User: The target is a GYF domain-containing protein from a Cloacimonadota bacterium.

Target sequence: MSKWIYTKDGKNYGPMKVAKIAKAIFNSELELNDYILSAETQTWHKIKDIPEIMDIIHKPRRKHLFEDIDDSLLEEETED

Starting nanobody, numbered sequentially along the chain: QVQLVESGGGLVQVGGSLRLSCVVSGSISSNSVFGWYRQAPGKRREMVADIDSSGSTDYAGSVKGRFTISRDNAKKTSYLQMNNVKPEDTGVYYCRLLSGGSYWGQGTQVTVSS

Predicted complex (target, then binder):
């Protein structure tokens, strides 16, 4: 049950679950190269390196079903 | 209190090199991250490079192969080596530290001239 904190414009948001982090990414409040803080470990992690979050973001590949996934930048290897 | 001071900015010719430094005053956690960001006039601040405590680096595609980020943990300093600079590299460069909290420097101007 991971909880995360992010900082934007000097304000902290969280701790929050991965679903809310994913929502922040979809709303362009966060980008994949942004760092967020694990509330559990107090360590900073780059979003694109967090499998639990990337799995949620790559779930919209269901919305992306018209296209062969072989050449997608969001390829499904390990769902990084 | 953590403060970041950037230095090394200035005027550099197209194709030239410049080295930026960011010195941290205060405590740095063992899992800290240094980042360099830049903002050109009329554009959003963008990530240029970052380096974690293990030395793992990442770069924006526009600077990959030309810029190198490094850190010296004993000096609490990060460096951005800018090689083969282009006019589009002009902007204010900001150092960022992730160490318990998220901290920003005040920025240093880099101007690339022909």
């Amino acid at each position: 049950m991971s909880k995360w904190i992010y900082t934007k414009d000097g304000k902290n948001y969280g701790p929050m679950k991965v679903a809310k982090i994913a929502k922040a990414i979809f709303n362009s409040e966060l980008e994949l190269n942004d760092y967020i803080l694990s509330a559990e470990t107090q360590t900073w992690h780059k979003i694109k390196d967090i499998p639990e979050i990337m799995d949620i973001i790559h779930k919209p590949r269901r919305k992306h079903l018209f296209e062969d996934i072989d050449d997608s930048l969001l390829e499904e290897e390990t769902e990084d | 209190q953590v403060q970041l001071v950037e230095s090394g900015g200035g005027l550099v010719q197209v194709g030239g090199s410049l080295r930026l430094s960011c010195v941290v005053s205060g405590s740095i956690s063992s899992n800290s991250v240094f980042g360099w960001y830049r903002q050109a006039p009329g554009k959003r601040r963008e990530m240029v490079a970052d380096i974690d405590s293990s030395g793992s680096t990442d770069y924006a595609g526009s600077v990959k192969g030309r810029f190198t980020i490094s850190r010296d943990n004993a000096k609490k300093t990060s460096y951005l080596q800018m090689n083969n600079v282009k006019p589009e590299d002009t902007g204010v460069y900001y150092c960022r530290l992730l160490s318990g909290g998220s901290y920003w420097g005040q920025g240093t101007q880099v101007t690339v001239s022909s």

All structures here are modelled, and the effects on binding are predicted by scoring them rather than measured.

What does L98M+S99L do to the nanobody?

Reply: This variant is inferior to the starting design by the score. In the binder's CDR3 loop, L98 rests against target Y35 and W44, while S99 only grazes W44. The variant has no reliable placement on the target, so its new contacts are unknown. Flexible methionine may fit those rings less well, or leucine may crowd position 99.

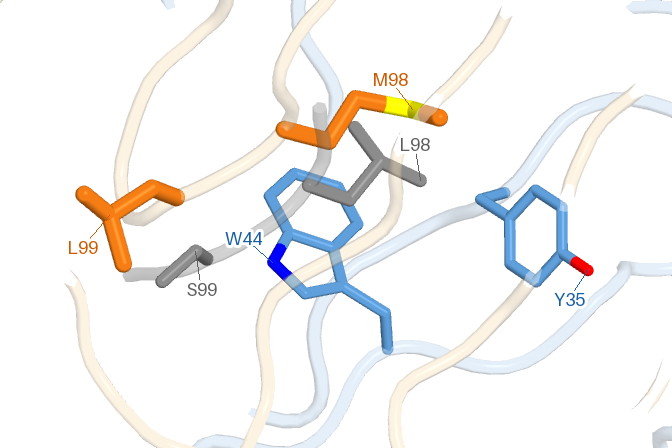
L98M+S99L is shown near target Y35 and W44, with old side chains gray, new ones orange and target residues blue. These views use one predicted model apiece and draw its polar contacts as dashes; the text goes by what most predictions agree on, which may be fewer bonds.

User: What about N31R+S99R?

Reply: It is predicted to weaken binding. Binder N31, in CDR1, originally lies against target T43, and S99 sits at the edge of target W44. Two long, charged arginines may be hard to accommodate there, though the modelled complex is too uncertain to show this.

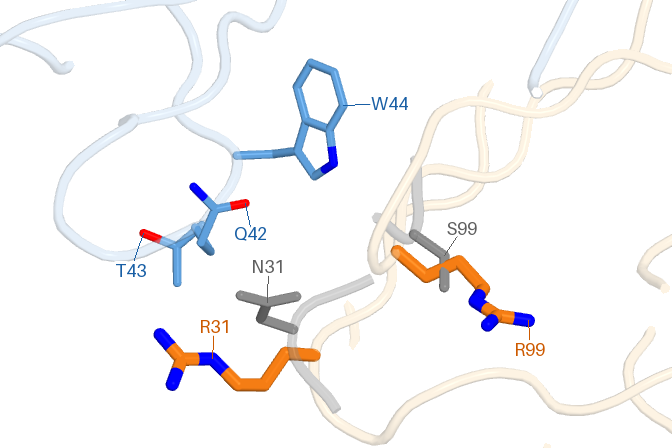
N31R+S99R is shown with target Q42, T43 and W44.

User: How does N31D+V33I fare?

Reply: It is about level by the score, so the starting design stays. In CDR1, I33 leans on target Y35 as valine did, while D31 has less contact with target T43 than asparagine had. Binder R44 also gains a hydrogen bond to the backbone of target S28. A slightly larger hydrophobic residue seems tolerable at binder position 33 in this setting.

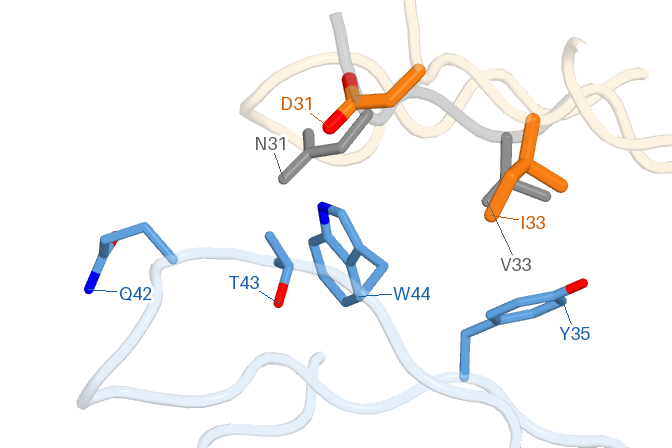
N31D+V33I appears beside target Y35, Q42, T43 and W44.

User: And D50K+D58E, in CDR2?

Reply: The pair is predicted to weaken binding. Binder D50 touches and hydrogen-bonds to target Y35 and forms a salt bridge with target K46, while binder D58 pairs with target K46 and K48. No dependable arrangement emerges for the variant. Glutamate preserves the charge at 58, but lysine reverses it at 50 and could repel K46.

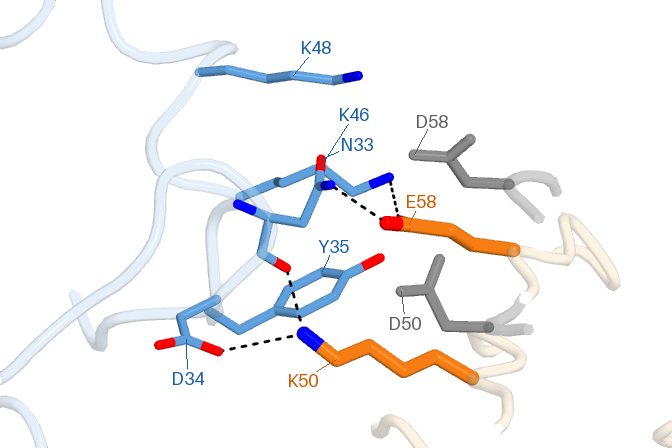
D50K+D58E is drawn with target Y35, K46 and K48.

User: What happens with D58L+G100V?

Reply: By the score, it is inferior to the start. Leucine cannot make the salt bridges from binder D58 to target K46 and K48. Binder G100 only brushes target L37 and W44, but valine could restrict the shape of CDR3. Either might matter, and the variant's own contacts are unresolved.

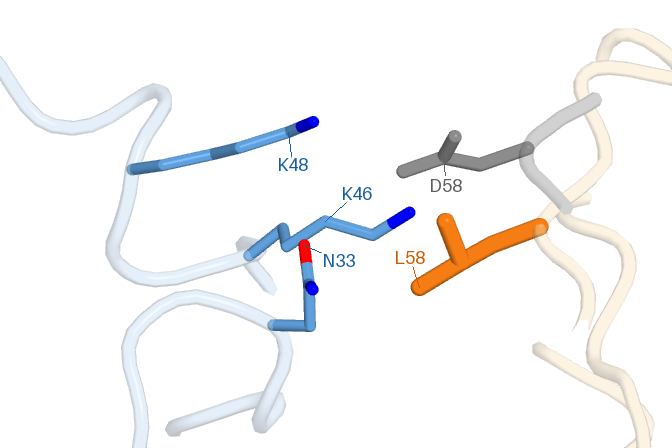
D58L is shown near target N33, K46 and K48.

User: How does V33Q+D50T compare?

Reply: These edits are predicted to weaken binding. Binder V33 and D50 both sit against target Y35. Glutamine makes a hydrophobic contact position polar, and threonine removes the charge facing target K46. These are plausible costs, although the variant cannot be positioned with confidence.

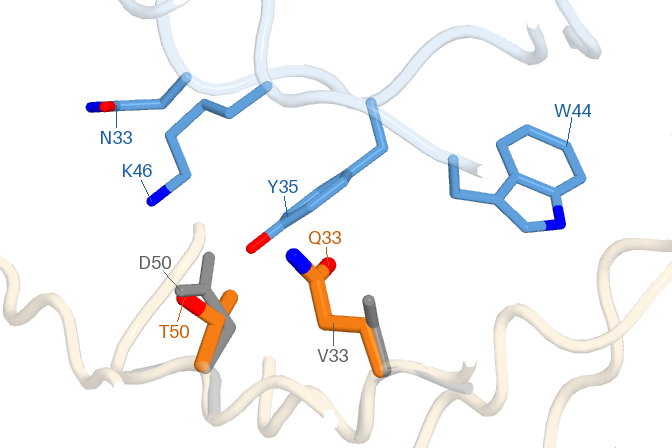
V33Q+D50T is laid onto the earlier design's pose, beside target Y35, W44 and K46.

User: What does L98Y+G101F do?

Reply: It is far superior by the score and becomes the best design so far. Binder Y98 keeps leucine's contacts with target Y35 and W44, reaches T7, and hydrogen-bonds to the backbone of Y35. Where binder G101 just skimmed target W44, F101 lies along target G10, K11 and N12.

Elsewhere, binder V33 gains contact with target W44, binder R96 forms a salt bridge with target D34, and the backbone of binder G100 hydrogen-bonds to target N12. Tyrosine plausibly suits this patch by offering both a ring for the aromatic surface and a hydrogen-bonding hydroxyl. Since the edits come together, neither can take the credit alone.

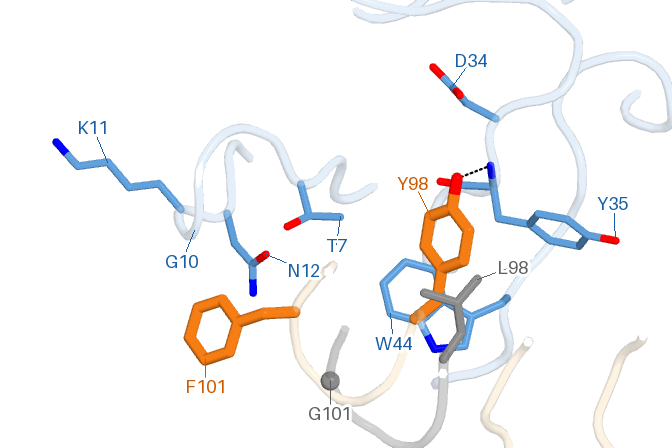
L98Y+G101F is shown among target T7, G10, K11, N12, Y35 and W44.

User: From that design, what about R96Y+Y98V+F101Y?

Reply: This combination is predicted to weaken binding greatly. Tyrosine at 96 lacks the charge to pair with target D34, and valine at 98 lacks the ring and hydroxyl offered to target Y35. F101Y adds a hydroxyl near target G10 to N12, with unknown effect because the complex has no trustworthy geometry.

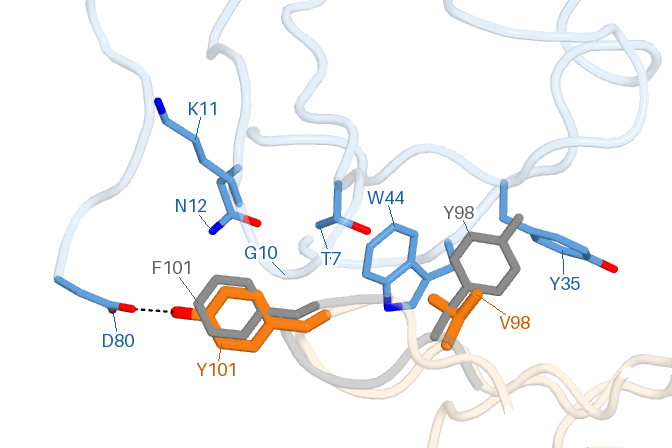
Y98V+F101Y appears with target T7, G10, N12, Y35 and W44.

User: And Y98A+S99H+G100N?

Reply: It is far inferior to the best design so far by the score. Alanine removes most of the side chain spanning target T7, Y35 and W44. Histidine adds bulk near W44, and replacing glycine might disturb the binder's backbone bond to target N12. These are inferences from the old contacts, as the new ones are uncertain.

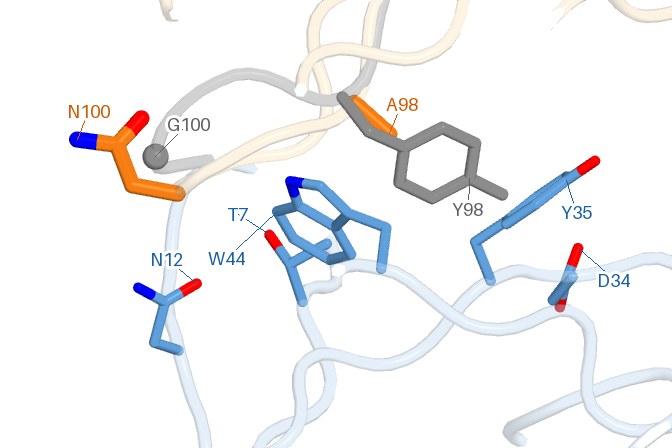
Y98A+G100N is overlaid on the earlier design's pose, with target T7, N12, Y35 and W44.

User: What is the result of D58Q+Y98I+F101L?

Reply: Binding is predicted to weaken sharply, and no clear binding mode emerges. Glutamine gives up the charge facing target K46 and K48. Isoleucine and leucine keep CDR3 hydrophobic but remove the rings next to target Y35 and G10, so hydrophobicity alone may not be enough at one or both positions.

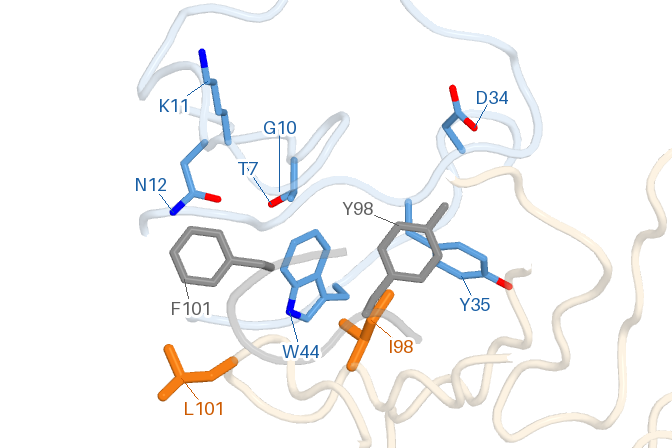
Y98I+F101L is drawn beside target T7, G10, N12, Y35 and W44.

User: How about R96F+F101W?

Reply: The score rates it far inferior. Phenylalanine cannot replace the salt bridge from binder R96 to target D34, and tryptophan may be too bulky where binder F101 meets target G10, K11 and N12. Without a credible structure, the contacts cannot distinguish these explanations.

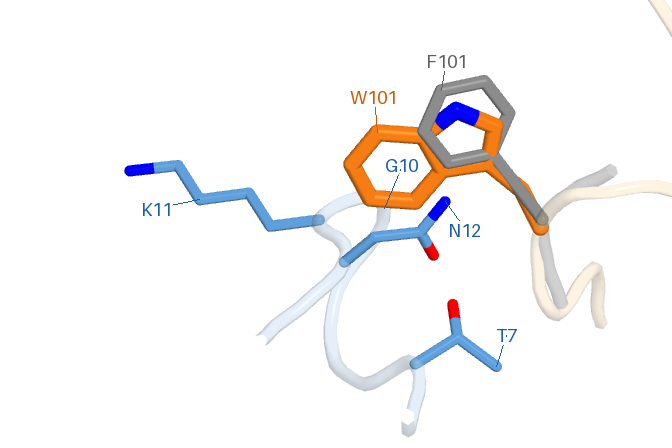
F101W is placed on the earlier design's pose, near target T7, G10, K11 and N12.

User: What comes of D58W+S99L+F101L?

Reply: It is predicted to weaken binding substantially. Binder W58 rests against target N33 and K48, replacing aspartate's salt bridges. L99 makes only glancing contact with target W44, as serine did, and L101 merely brushes target T7, G10, N12 and W44. Contacts from binder M47 to target N33 and binder S102 to target T7 also disappear, suggesting that the interface loosens in several places.

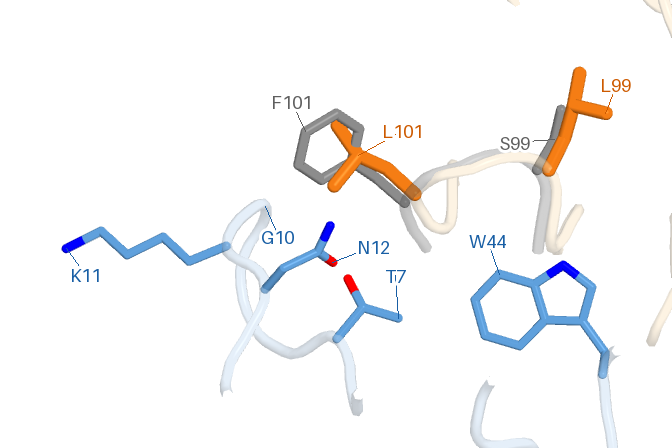
S99L+F101L is shown with target T7, G10, K11, N12 and W44.

User: And D50G+D58V+F101L?

Reply: This variant is far inferior by the score. It removes both binder acids facing target K46, along with the side chain that hydrogen-bonds to target Y35 and the ring beside target G10. Losing that polar network is a likely cost, though where the variant would sit is unclear.

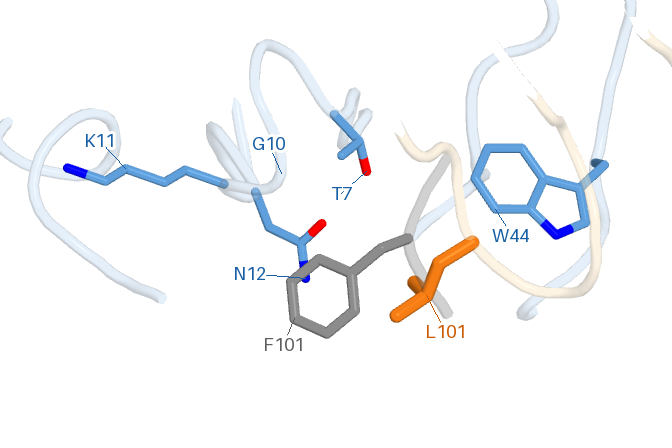
F101L appears near target G10, K11, N12 and W44.

User: What does V33R+D50V+G100T give?

Reply: A large weakening of binding is predicted, with no settled placement. Arginine puts a long, charged group where binder V33 meets target Y35 and W44. Valine at 50 can neither hydrogen-bond through its side chain to Y35 nor pair with target K46. Threonine might also shift the binder backbone that bonds to target N12.

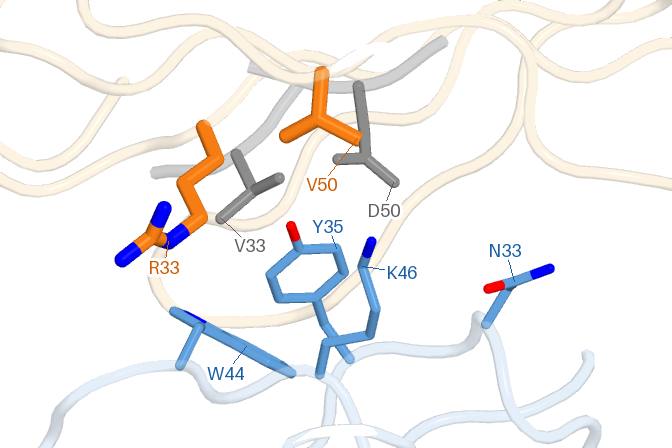
V33R+D50V is drawn with target N33, Y35, W44 and K46.

User: How does D50N+F101R do?

Reply: By the score, it is far inferior. Asparagine is close to aspartate in shape but cannot form the salt bridge to target K46. Arginine at 101 brings positive charge near target K11. Both edits could worsen the electrostatic match, but the predicted complex is too doubtful to confirm it.

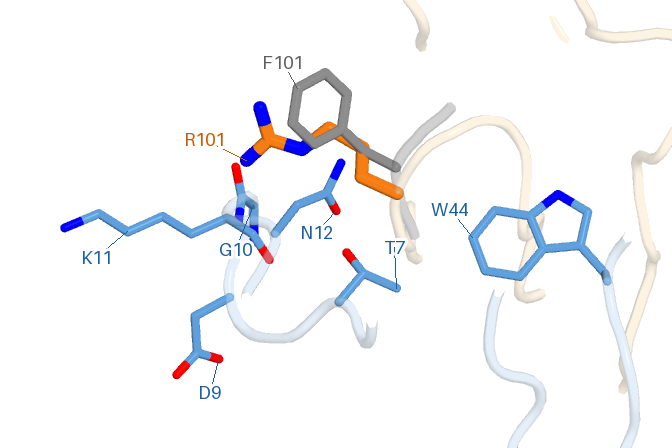
F101R is superimposed on the earlier design's pose, beside target D9, G10, K11 and N12.

User: What about D58H+G100S+F101M?

Reply: It is predicted to strengthen binding, and all three edits are carried forward in the best design so far. Binder H58 trades the salt bridges to target K46 and K48 for contact with K46 and a hydrogen bond to target D49. S100 only grazes target N12, losing glycine's backbone bond, and M101 lies against target G10, covering less than phenylalanine did. Meanwhile, the backbone of binder S99 gains a hydrogen bond to target W44.

The new hydrogen bonds may outweigh the losses, but the contacts do not fully explain the gain or assign it to one edit. Evidently, neither an acid at 58 nor a ring at 101 is essential in this combination.

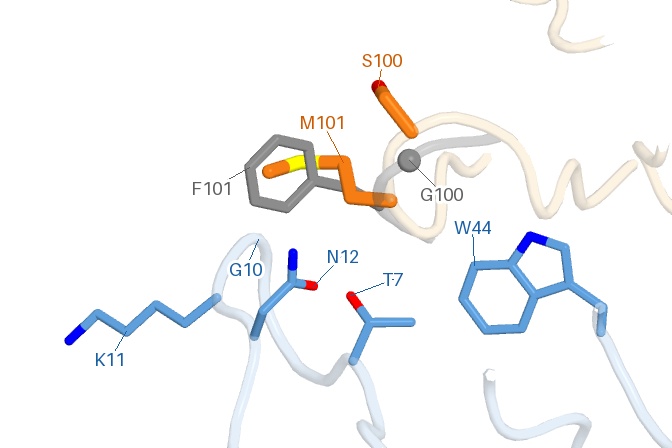
G100S+F101M is shown with target T7, G10, K11, N12 and W44.

User: On that background, what does D50W+S99Y do?

Reply: It is far inferior by the score. Tryptophan replaces the small binder acid that engages target Y35 and K46, while tyrosine could displace the binder backbone that now bonds to target W44. Crowding and lost charge are both plausible, though no convincing arrangement is available to check.

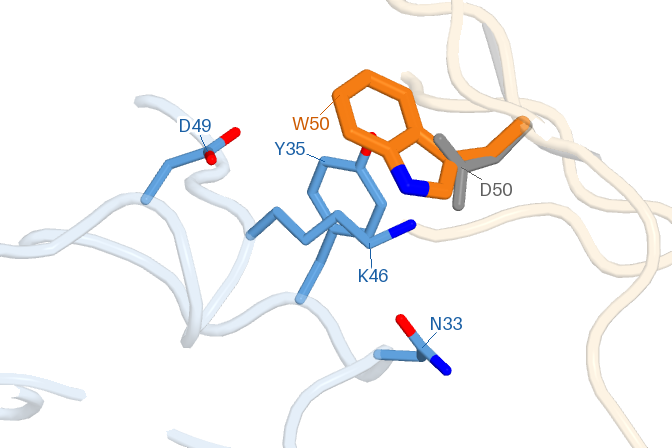
D50W is laid over the earlier design's pose, with target N33, Y35, K46 and D49.

User: And V33I+Y98L?

Reply: The pair is predicted to weaken binding markedly, and its contacts are unresolved. Binder V33 and Y98 both meet target Y35 and W44, with Y98 also reaching target T7 and the Y35 backbone. Because V33I was tolerated alongside N31D, the return to leucine is the likelier cause, although isoleucine may fit differently in this design.

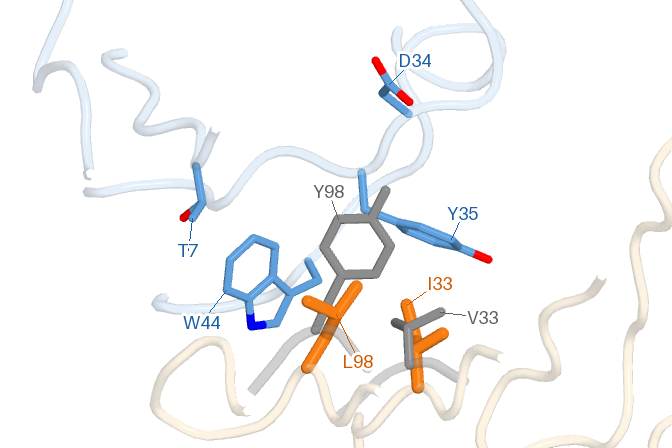
V33I+Y98L appears beside target T7, D34, Y35 and W44.

User: What happens with Y98H+S99T?

Reply: It is far inferior to the best design so far by the score. Binder T99 retains the backbone hydrogen bond to target W44, and H98 still sits against target Y35 and W44. However, histidine loses tyrosine's contact with target T7 and its bond to the Y35 backbone. This suggests that tyrosine's reach and hydroxyl matter beyond simply having a ring, although a cost from threonine cannot be excluded.

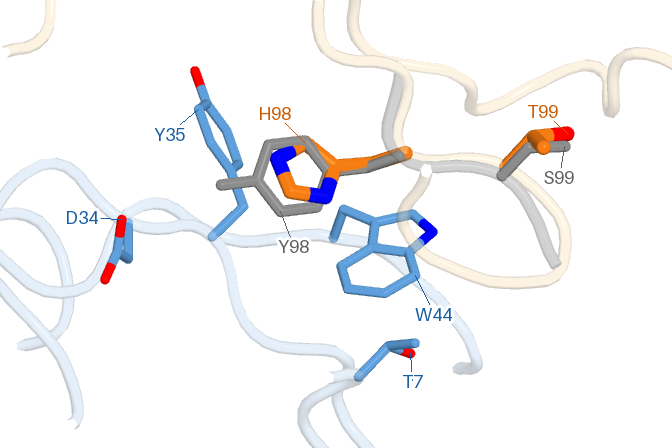
Y98H+S99T is drawn with target T7, D34, Y35 and W44.

User: Which design is best overall, and what does this target want from a binder?

Reply: The best carries D58H+L98Y+G100S+G101M relative to the start. It is far superior to the starting design by the score, and its interface is predicted with moderate confidence.

Final sequence: QVQLVESGGGLVQVGGSLRLSCVVSGSISSNSVFGWYRQAPGKRREMVADIDSSGSTHYAGSVKGRFTISRDNAKKTSYLQMNNVKPEDTGVYYCRLYSSMSYWGQGTQVTVSS

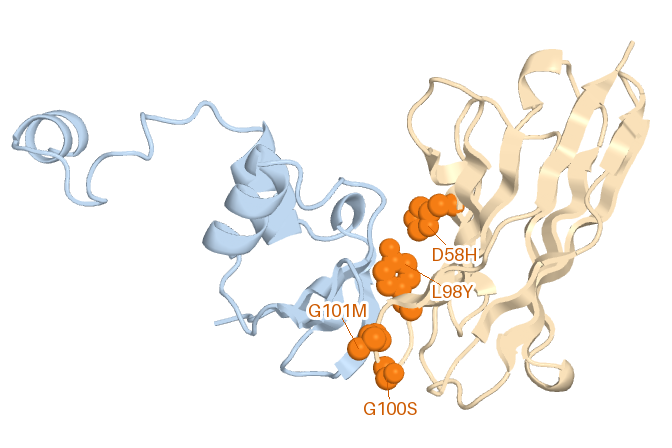
The whole final complex is shown with the target pale blue, the binder pale orange and side chains that differ from the start as orange spheres.

The predictions favor covering target Y35 and W44 with tyrosine at binder position 98, which also reaches target T7 and the Y35 backbone, and a compact hydrophobic residue such as valine at binder position 33. Around that patch they favor matched charges: binder D50 against target K46, with a hydrogen bond to Y35, and binder R96 against target D34.

Positions 58, 100 and 101 allow some variation, with histidine, serine and methionine the preferred combination tried. Binder S99 and S102 supply backbone hydrogen bonds to target W44 and T7, respectively. The final model also has binder N31 against target Q42 and T43, framework R44 paired with target E31, and framework M47 against target N33.

The predictions disfavor variants that remove the charge at binder position 50 or 96, shorten Y98, put a long polar residue at 33, or enlarge S99. Every variant combines edits, so these preferences are patterns across combinations rather than isolated effects.